# Editing a minibinder against a plant pentatricopeptide repeat protein

The target is a pentatricopeptide repeat-containing protein from Mesangiospermae.

Target sequence: MIGGYASHGYAAEALGLLEAMKRLKVKPTYITFISILNACGHTGLVEEGRRCFESMGSEFGIEPGVEHFVALVDIMGRHGQLNEAIDLINGMSANADKAAWGALLGACRIHNNVELARFAAEALMKLEPESSAPYVLLHNMYADVEQWENAAEVRKMLERSNIKKECASSWVDSMVC

Starting binder sequence: MSERIKELIEIAIAKLIEAHAAYRALEEEAARGGEDSERAEERAQEVIAEARRDTREVEEILEEEEEEQ

All structures and effects on binding described here come from computation, and none has been measured.

## Round 1: I9V and A44G

In the starting design, the first template, binder I9 on helix 1 lies against target L17, M21 and V26. A44 on helix 2 has no lasting contact. With I9V and A44G, predicted affinity is lower, and the template stands. The variant cannot be placed confidently on the target. Glycine may weaken helix 2, though its effect cannot be separated from that of valine.

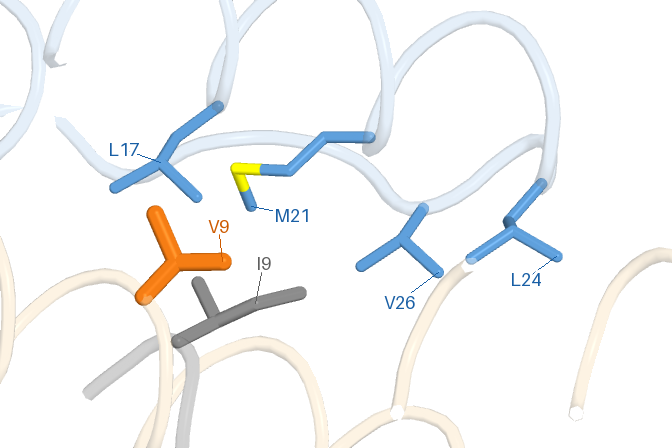
I9V beside target L17, M21, L24 and V26, with the old side chain gray, the new one orange and target residues blue. Dashes in these pictures mark polar contacts in a single prediction; the description keeps to bonds found in a majority of the models.

## Round 2: A19R, E27H, E41K and E66F

Binder A19 rests on target Y10, E27 and E66 form salt bridges with target R78 and R23 respectively, and E41 has no steady partner. Together, the edits are predicted to destabilize the complex severely and are discarded. No reliable binding arrangement emerges. Removing acidic partners while adding positive charge plausibly suits these target arginines poorly.

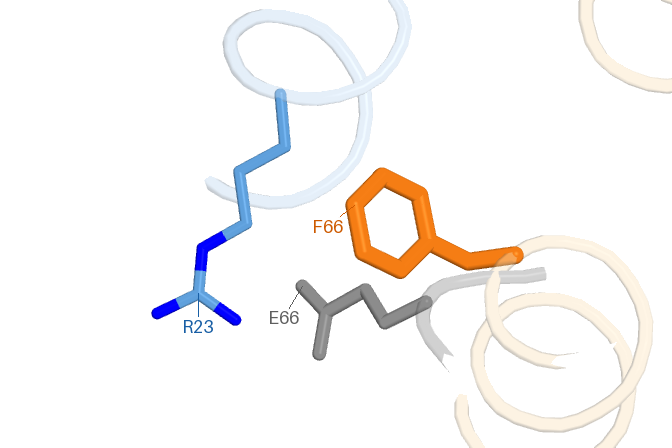
E66F near target R23, with the variant superimposed on the template's pose.

## Round 3: L16M and I17Q

On helix 1, binder L16 packs against target Y10, A14 and S35, while I17 only grazes target I31 and S35. The pair raises predicted affinity, and this variant becomes the template. Both new residues keep the same neighbors, but binder H20 now packs against target H42, and binder R52 trades its salt bridge with target E13 for a hydrogen bond to the target's S7 backbone. Flexible methionine may let the helix settle differently, and glutamine may suit a partly exposed site.

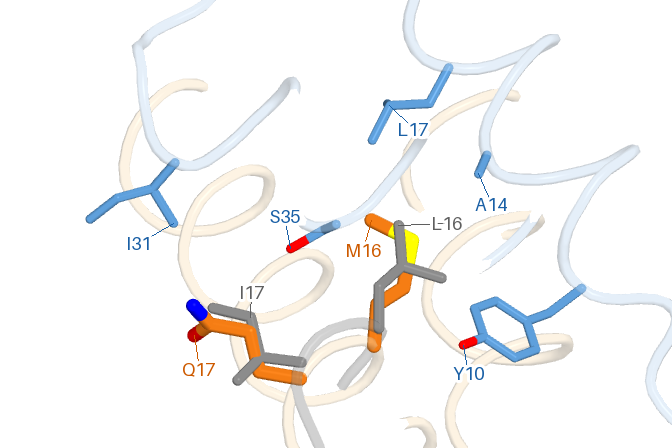
L16M and I17Q with target Y10, A14, L17, I31 and S35.

## Round 4: E27A and I48V

Binder E27 pairs with target R78, and I48 on helix 2 touches target H8 and Y10. Shortening both is predicted to destabilize the complex, so neither edit is kept. A27 has no steady partner, and V48 lies against target G9 and Y10. Binder H20 also loses its packing on target H42. The missing salt bridge is a likely cost, although the smaller residue at 48 may contribute.

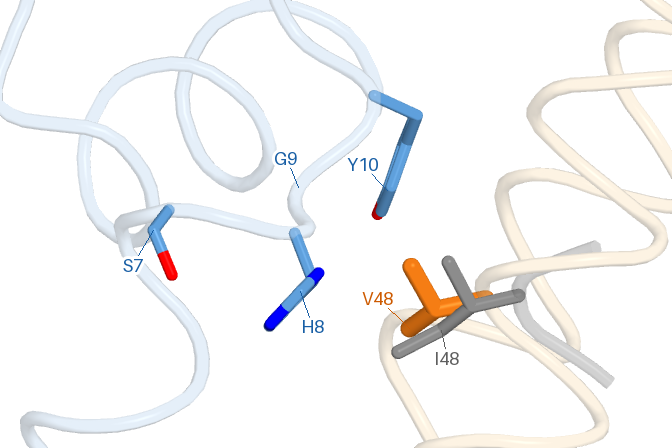
I48V near target S7, H8, G9 and Y10.

## Round 5: L62F and E63Q

Late in helix 2, binder L62 meets target A20 and L24, and E63 forms a salt bridge with target R23. Predicted affinity falls after these edits, leaving the template in place. F62 adds contact with target R23, but Q63 disengages, and binder E66 stops packing against that arginine. The ring's extra contact may not make up for the lost charge pair.

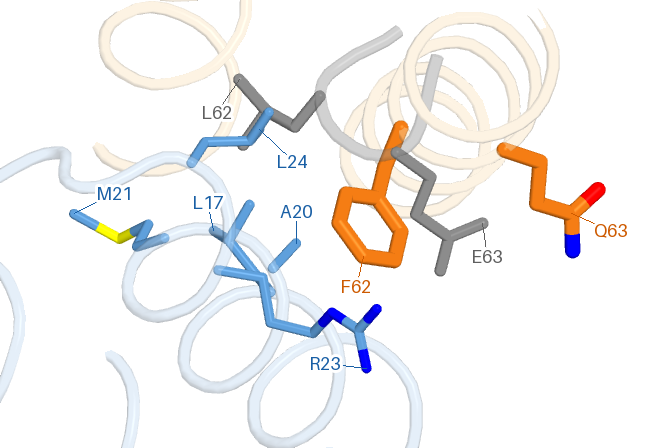
L62F and E63Q among target L17, A20, M21, R23 and L24.

## Round 6: H20N and R52M

Binder H20 packs against target N38 and H42 and hydrogen-bonds to the latter. Binder R52 touches target E13 and bonds to the target's S7 backbone. The variant has much lower predicted affinity and is dropped. Its position on the target is uncertain, so no new contacts can be assigned. Methionine lacks arginine's charge and hydrogen-bond donors, which offers one explanation, but neither edit is tested alone.

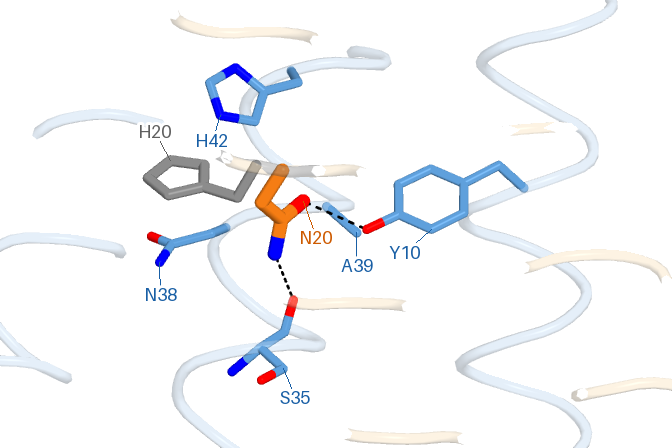
H20N near target Y10, S35, N38, A39 and H42.

## Round 7: M1P and Q45E

Binder M1, in the N-terminal loop, touches target L24 and V26, whereas Q45 on helix 2 makes no persistent contact. These edits are predicted to stabilize the complex, and both enter the template. P1 retains only V26, and E45 remains unengaged. Elsewhere, binder E59 gains contact with target E13 and a hydrogen bond to the target's L17 backbone. The local contacts do not explain the gain, though proline might help order the start of helix 1.

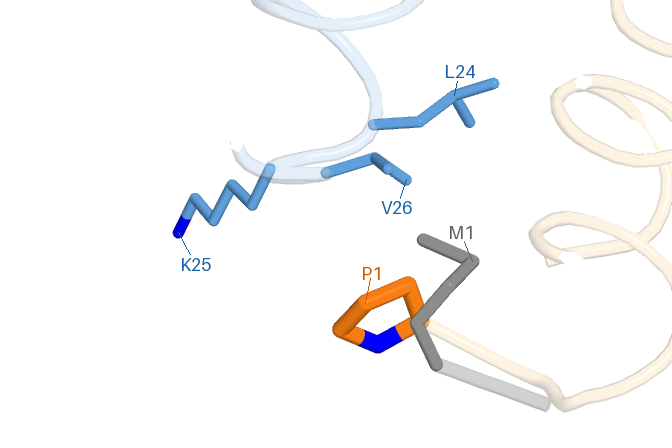
M1P beside target L24, K25 and V26.

## Round 8: P1Q and E66Q

Binder P1 rests on target V26, while E66 pairs with target R23 and touches target L24. Glutamine at both positions lowers predicted affinity and is not adopted. Q1 loses steady contact. Q66 still packs against R23 and L24, but a hydrogen bond replaces its salt bridge. The penalty could reflect a looser N-terminus, weaker charge attraction, or both.

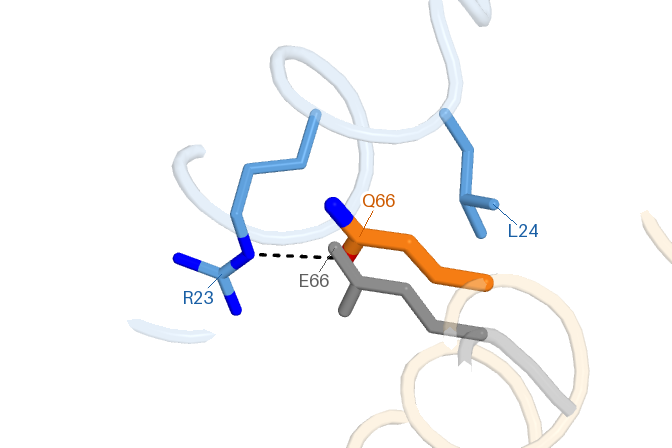
E66Q with target R23 and L24.

## Round 9: H20N, Y23M, T55I and E65Y

Binder H20 touches target N38 and hydrogen-bonds to target H42, against which binder Y23 also packs. On helix 2, T55 meets target E13, and E65 has no regular partner. Predicted affinity is higher with this set, which becomes the template.

N20 hydrogen-bonds to target Y10 and to the backbone of target S35 and A39, while packing against N38 and H42. M23 spans target Y10 and H42, I55 stays on target E13, and Y65 reaches target L24. Binder Q17 also gains a hydrogen bond to target S35. The compact amide and added nonpolar packing may share the benefit. Since H20N also appeared in round 6, that setback probably owes more to R52M or to context.

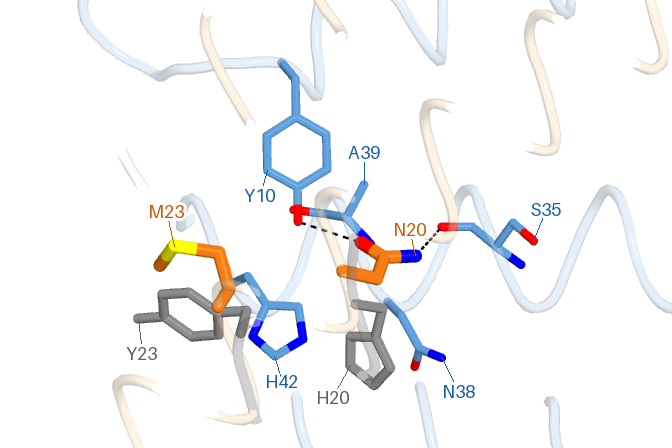
H20N and Y23M with target Y10, S35, N38, A39 and H42.

## Round 10: K6V and E59Y

Binder K6 has no stable contact in this template. E59 lies against target G16 and L17 and bonds to the L17 backbone. Predicted affinity is essentially unchanged by the edits, and the template is retained. V6 brushes target V26, while Y59 bonds to the backbone of target E13 and L17 and packs against target E13, G16 and A20. Losses elsewhere, including the bond from binder Q17 to target S35, may offset these gains.

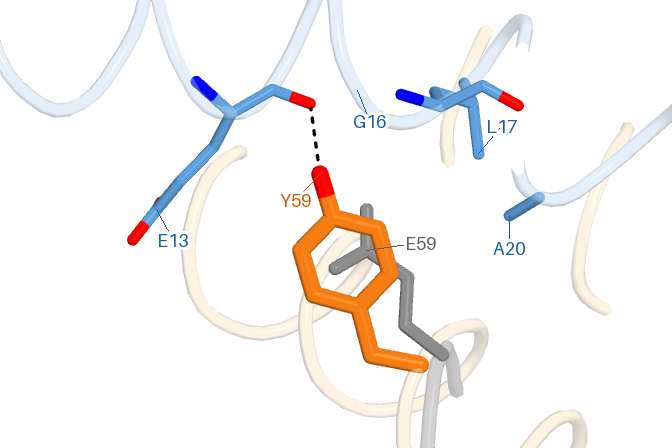
E59Y near target E13, G16, L17 and A20.

## Round 11: N20D and A30E

Binder N20 bonds to target Y10 and the S35 and A39 backbone, while binder A30 makes no steady contact. The edits are predicted neither to stabilize nor to destabilize the complex appreciably, and are set aside. D20 touches target N38 and bonds to target H42 instead, and E30 stays free. Asparagine's particular hydrogen bonds therefore seem replaceable by those of a similarly sized polar group.

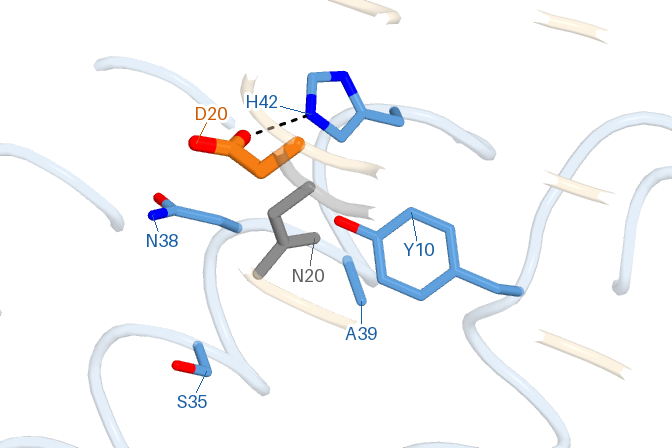
N20D among target Y10, S35, N38, A39 and H42.

## Round 12: I9V, M23W, R24D and E59L

Binder I9 touches target M21 and V26, M23 touches target Y10 and H42, and R24 skims target N38 and H42. Binder E59 sits against target G16 and L17. The combination leaves predicted affinity about level, so the template stays. V9 keeps its partners, W23 extends to target I2 and S7, and D24 bonds to H42. L59 packs against target E13 and L17 without the backbone bond. Binder I48 leaves target Y10, so the added contacts may simply replace others.

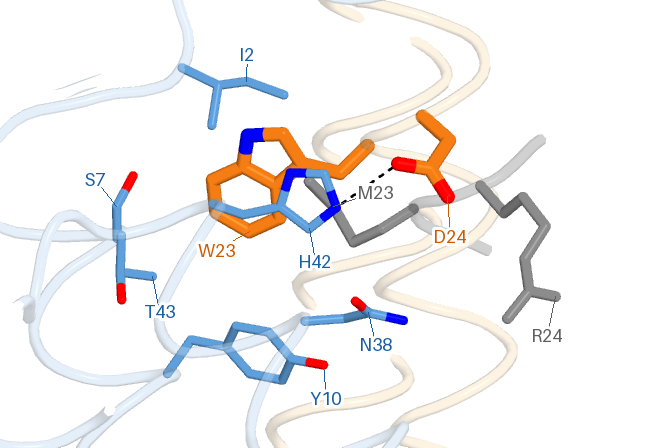
M23W and R24D near target I2, S7, Y10, N38, H42 and T43.

## Round 13: I13V, A19D, L62A and E66L

Binder I13, A19 and L62 contact target T32, Y10 and L24 respectively, and E66 forms its salt bridge with target R23. Little changes in predicted affinity, and the edits are not carried forward. V13 adds target I31 and a backbone hydrogen bond to target S35, while D19 bonds through its backbone to Y10. A62 and L66 both still touch L24. The salt bridge appears dispensable here, perhaps because leucine packs along R23 and the other gains compensate.

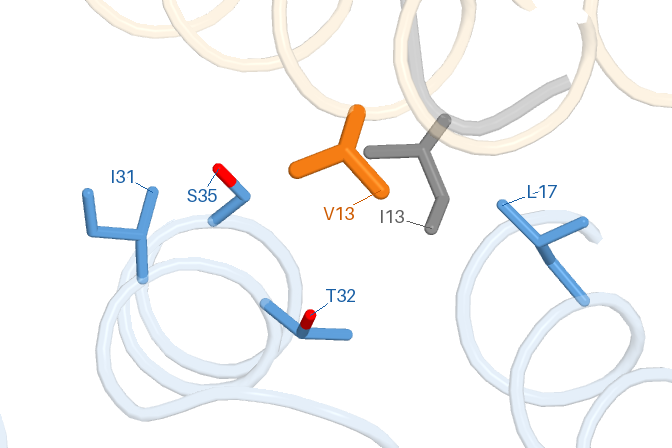
I13V beside target L17, I31, T32 and S35.

## Round 14: A12I, N20H, E59D and L62E

Binder A12 and E59 both touch target L17, N20 bonds to target Y10, S35 and A39, and L62 rests on target L24. These edits are predicted to destabilize the complex strongly, and the template is kept. I12 remains on L17, H20 bonds to target H42 instead, and D59 scarcely reaches target A20. E62 gains a salt bridge with target R23, but binder R56 loses its own with target E13, and binder R52 leaves Y10. Extra bulk at 12 and shorter reach at 59 may displace helix 2, though no edit is isolated.

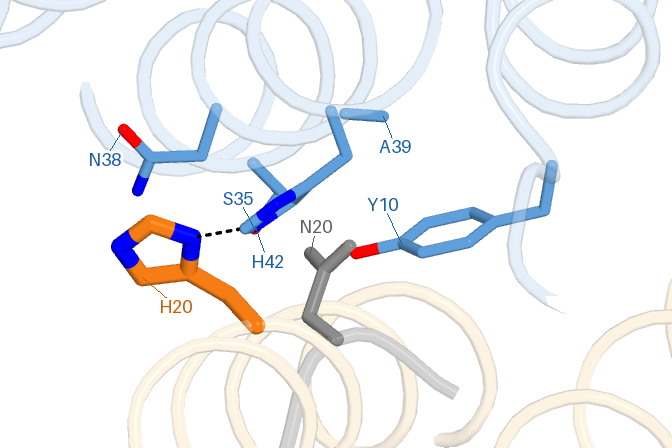
N20H with target Y10, S35, N38, A39 and H42.

## Round 15: I9V and E59Y

Binder I9 packs against target M21 and V26, and E59 against target G16 and L17. With valine and tyrosine in their places, predicted affinity holds roughly steady, and the template is unchanged. V9 preserves its contacts, and Y59 again bonds to the backbone of target E13 and L17. As in round 10, binder A12 leaves L17, suggesting that tyrosine redistributes contacts without improving the fit.

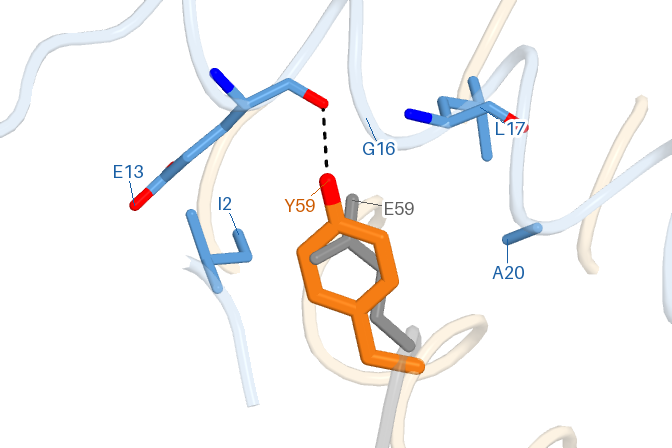
E59Y near target I2, E13, G16, L17 and A20.

## Round 16: I9V and L62F

Binder I9 contacts target M21 and V26, and L62 contacts target L24. The edits have no clear effect on the complex's predicted stability and are not retained. V9 keeps only M21, while F62 spans target L17 and L24. This nonpolar patch seems to tolerate both edits, which casts suspicion on A44G in round 1 and E63Q in round 5, although those templates differed.

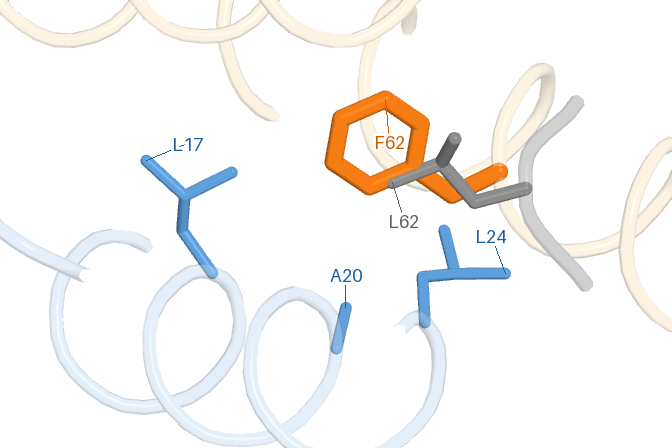
L62F beside target L17, A20 and L24.

## What the predictions favor

The best design is the round 9 template, with a confidently modelled interface and much higher predicted affinity than the start. It carries M1P, L16M, I17Q, H20N, Y23M, Q45E, T55I and E65Y.

Final binder sequence: PSERIKELIEIAIAKMQEANAAMRALEEEAARGGEDSERAEERAEEVIAEARRDIREVEEILEEYEEEQ

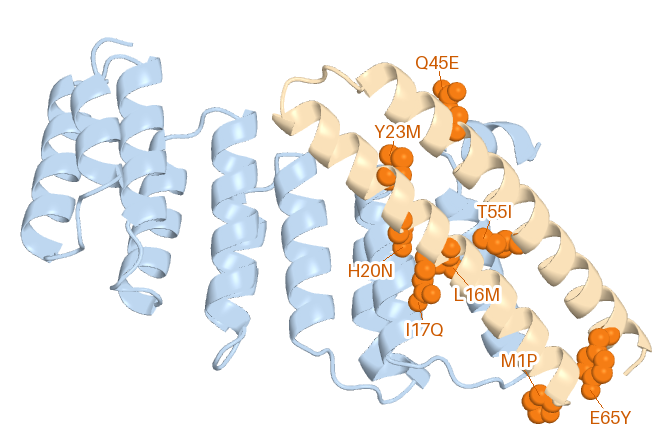
The final complex, with the target pale blue, the binder pale orange and side chains that differ from the start as orange spheres.

The predictions favor nonpolar coverage of target L17, M21, L24 and V26, supplied by binder P1, I9, A12, L62 and Y65. Size appears flexible at 9 and 62. Along helix 1, they favor methionine at 16 against target A14, S35 and I36, glutamine at 17 beside S35, and a compact polar residue at 20. Methionine or tryptophan at 23 covers target Y10 and H42.

Complementary charges complete the modelled interface: binder E27 meets target R78, R52 and R56 meet target E13, and E66 meets target R23, although leucine can serve at 66. Position 59 accepts glutamate, leucine or tyrosine.

The predictions discourage removing the charge at 27 or 52, putting glycine in helix 2, and combining a bulkier residue at 12 with histidine at 20, aspartate at 59 and glutamate at 62. Because every round combines edits, these preferences remain inferences about individual positions.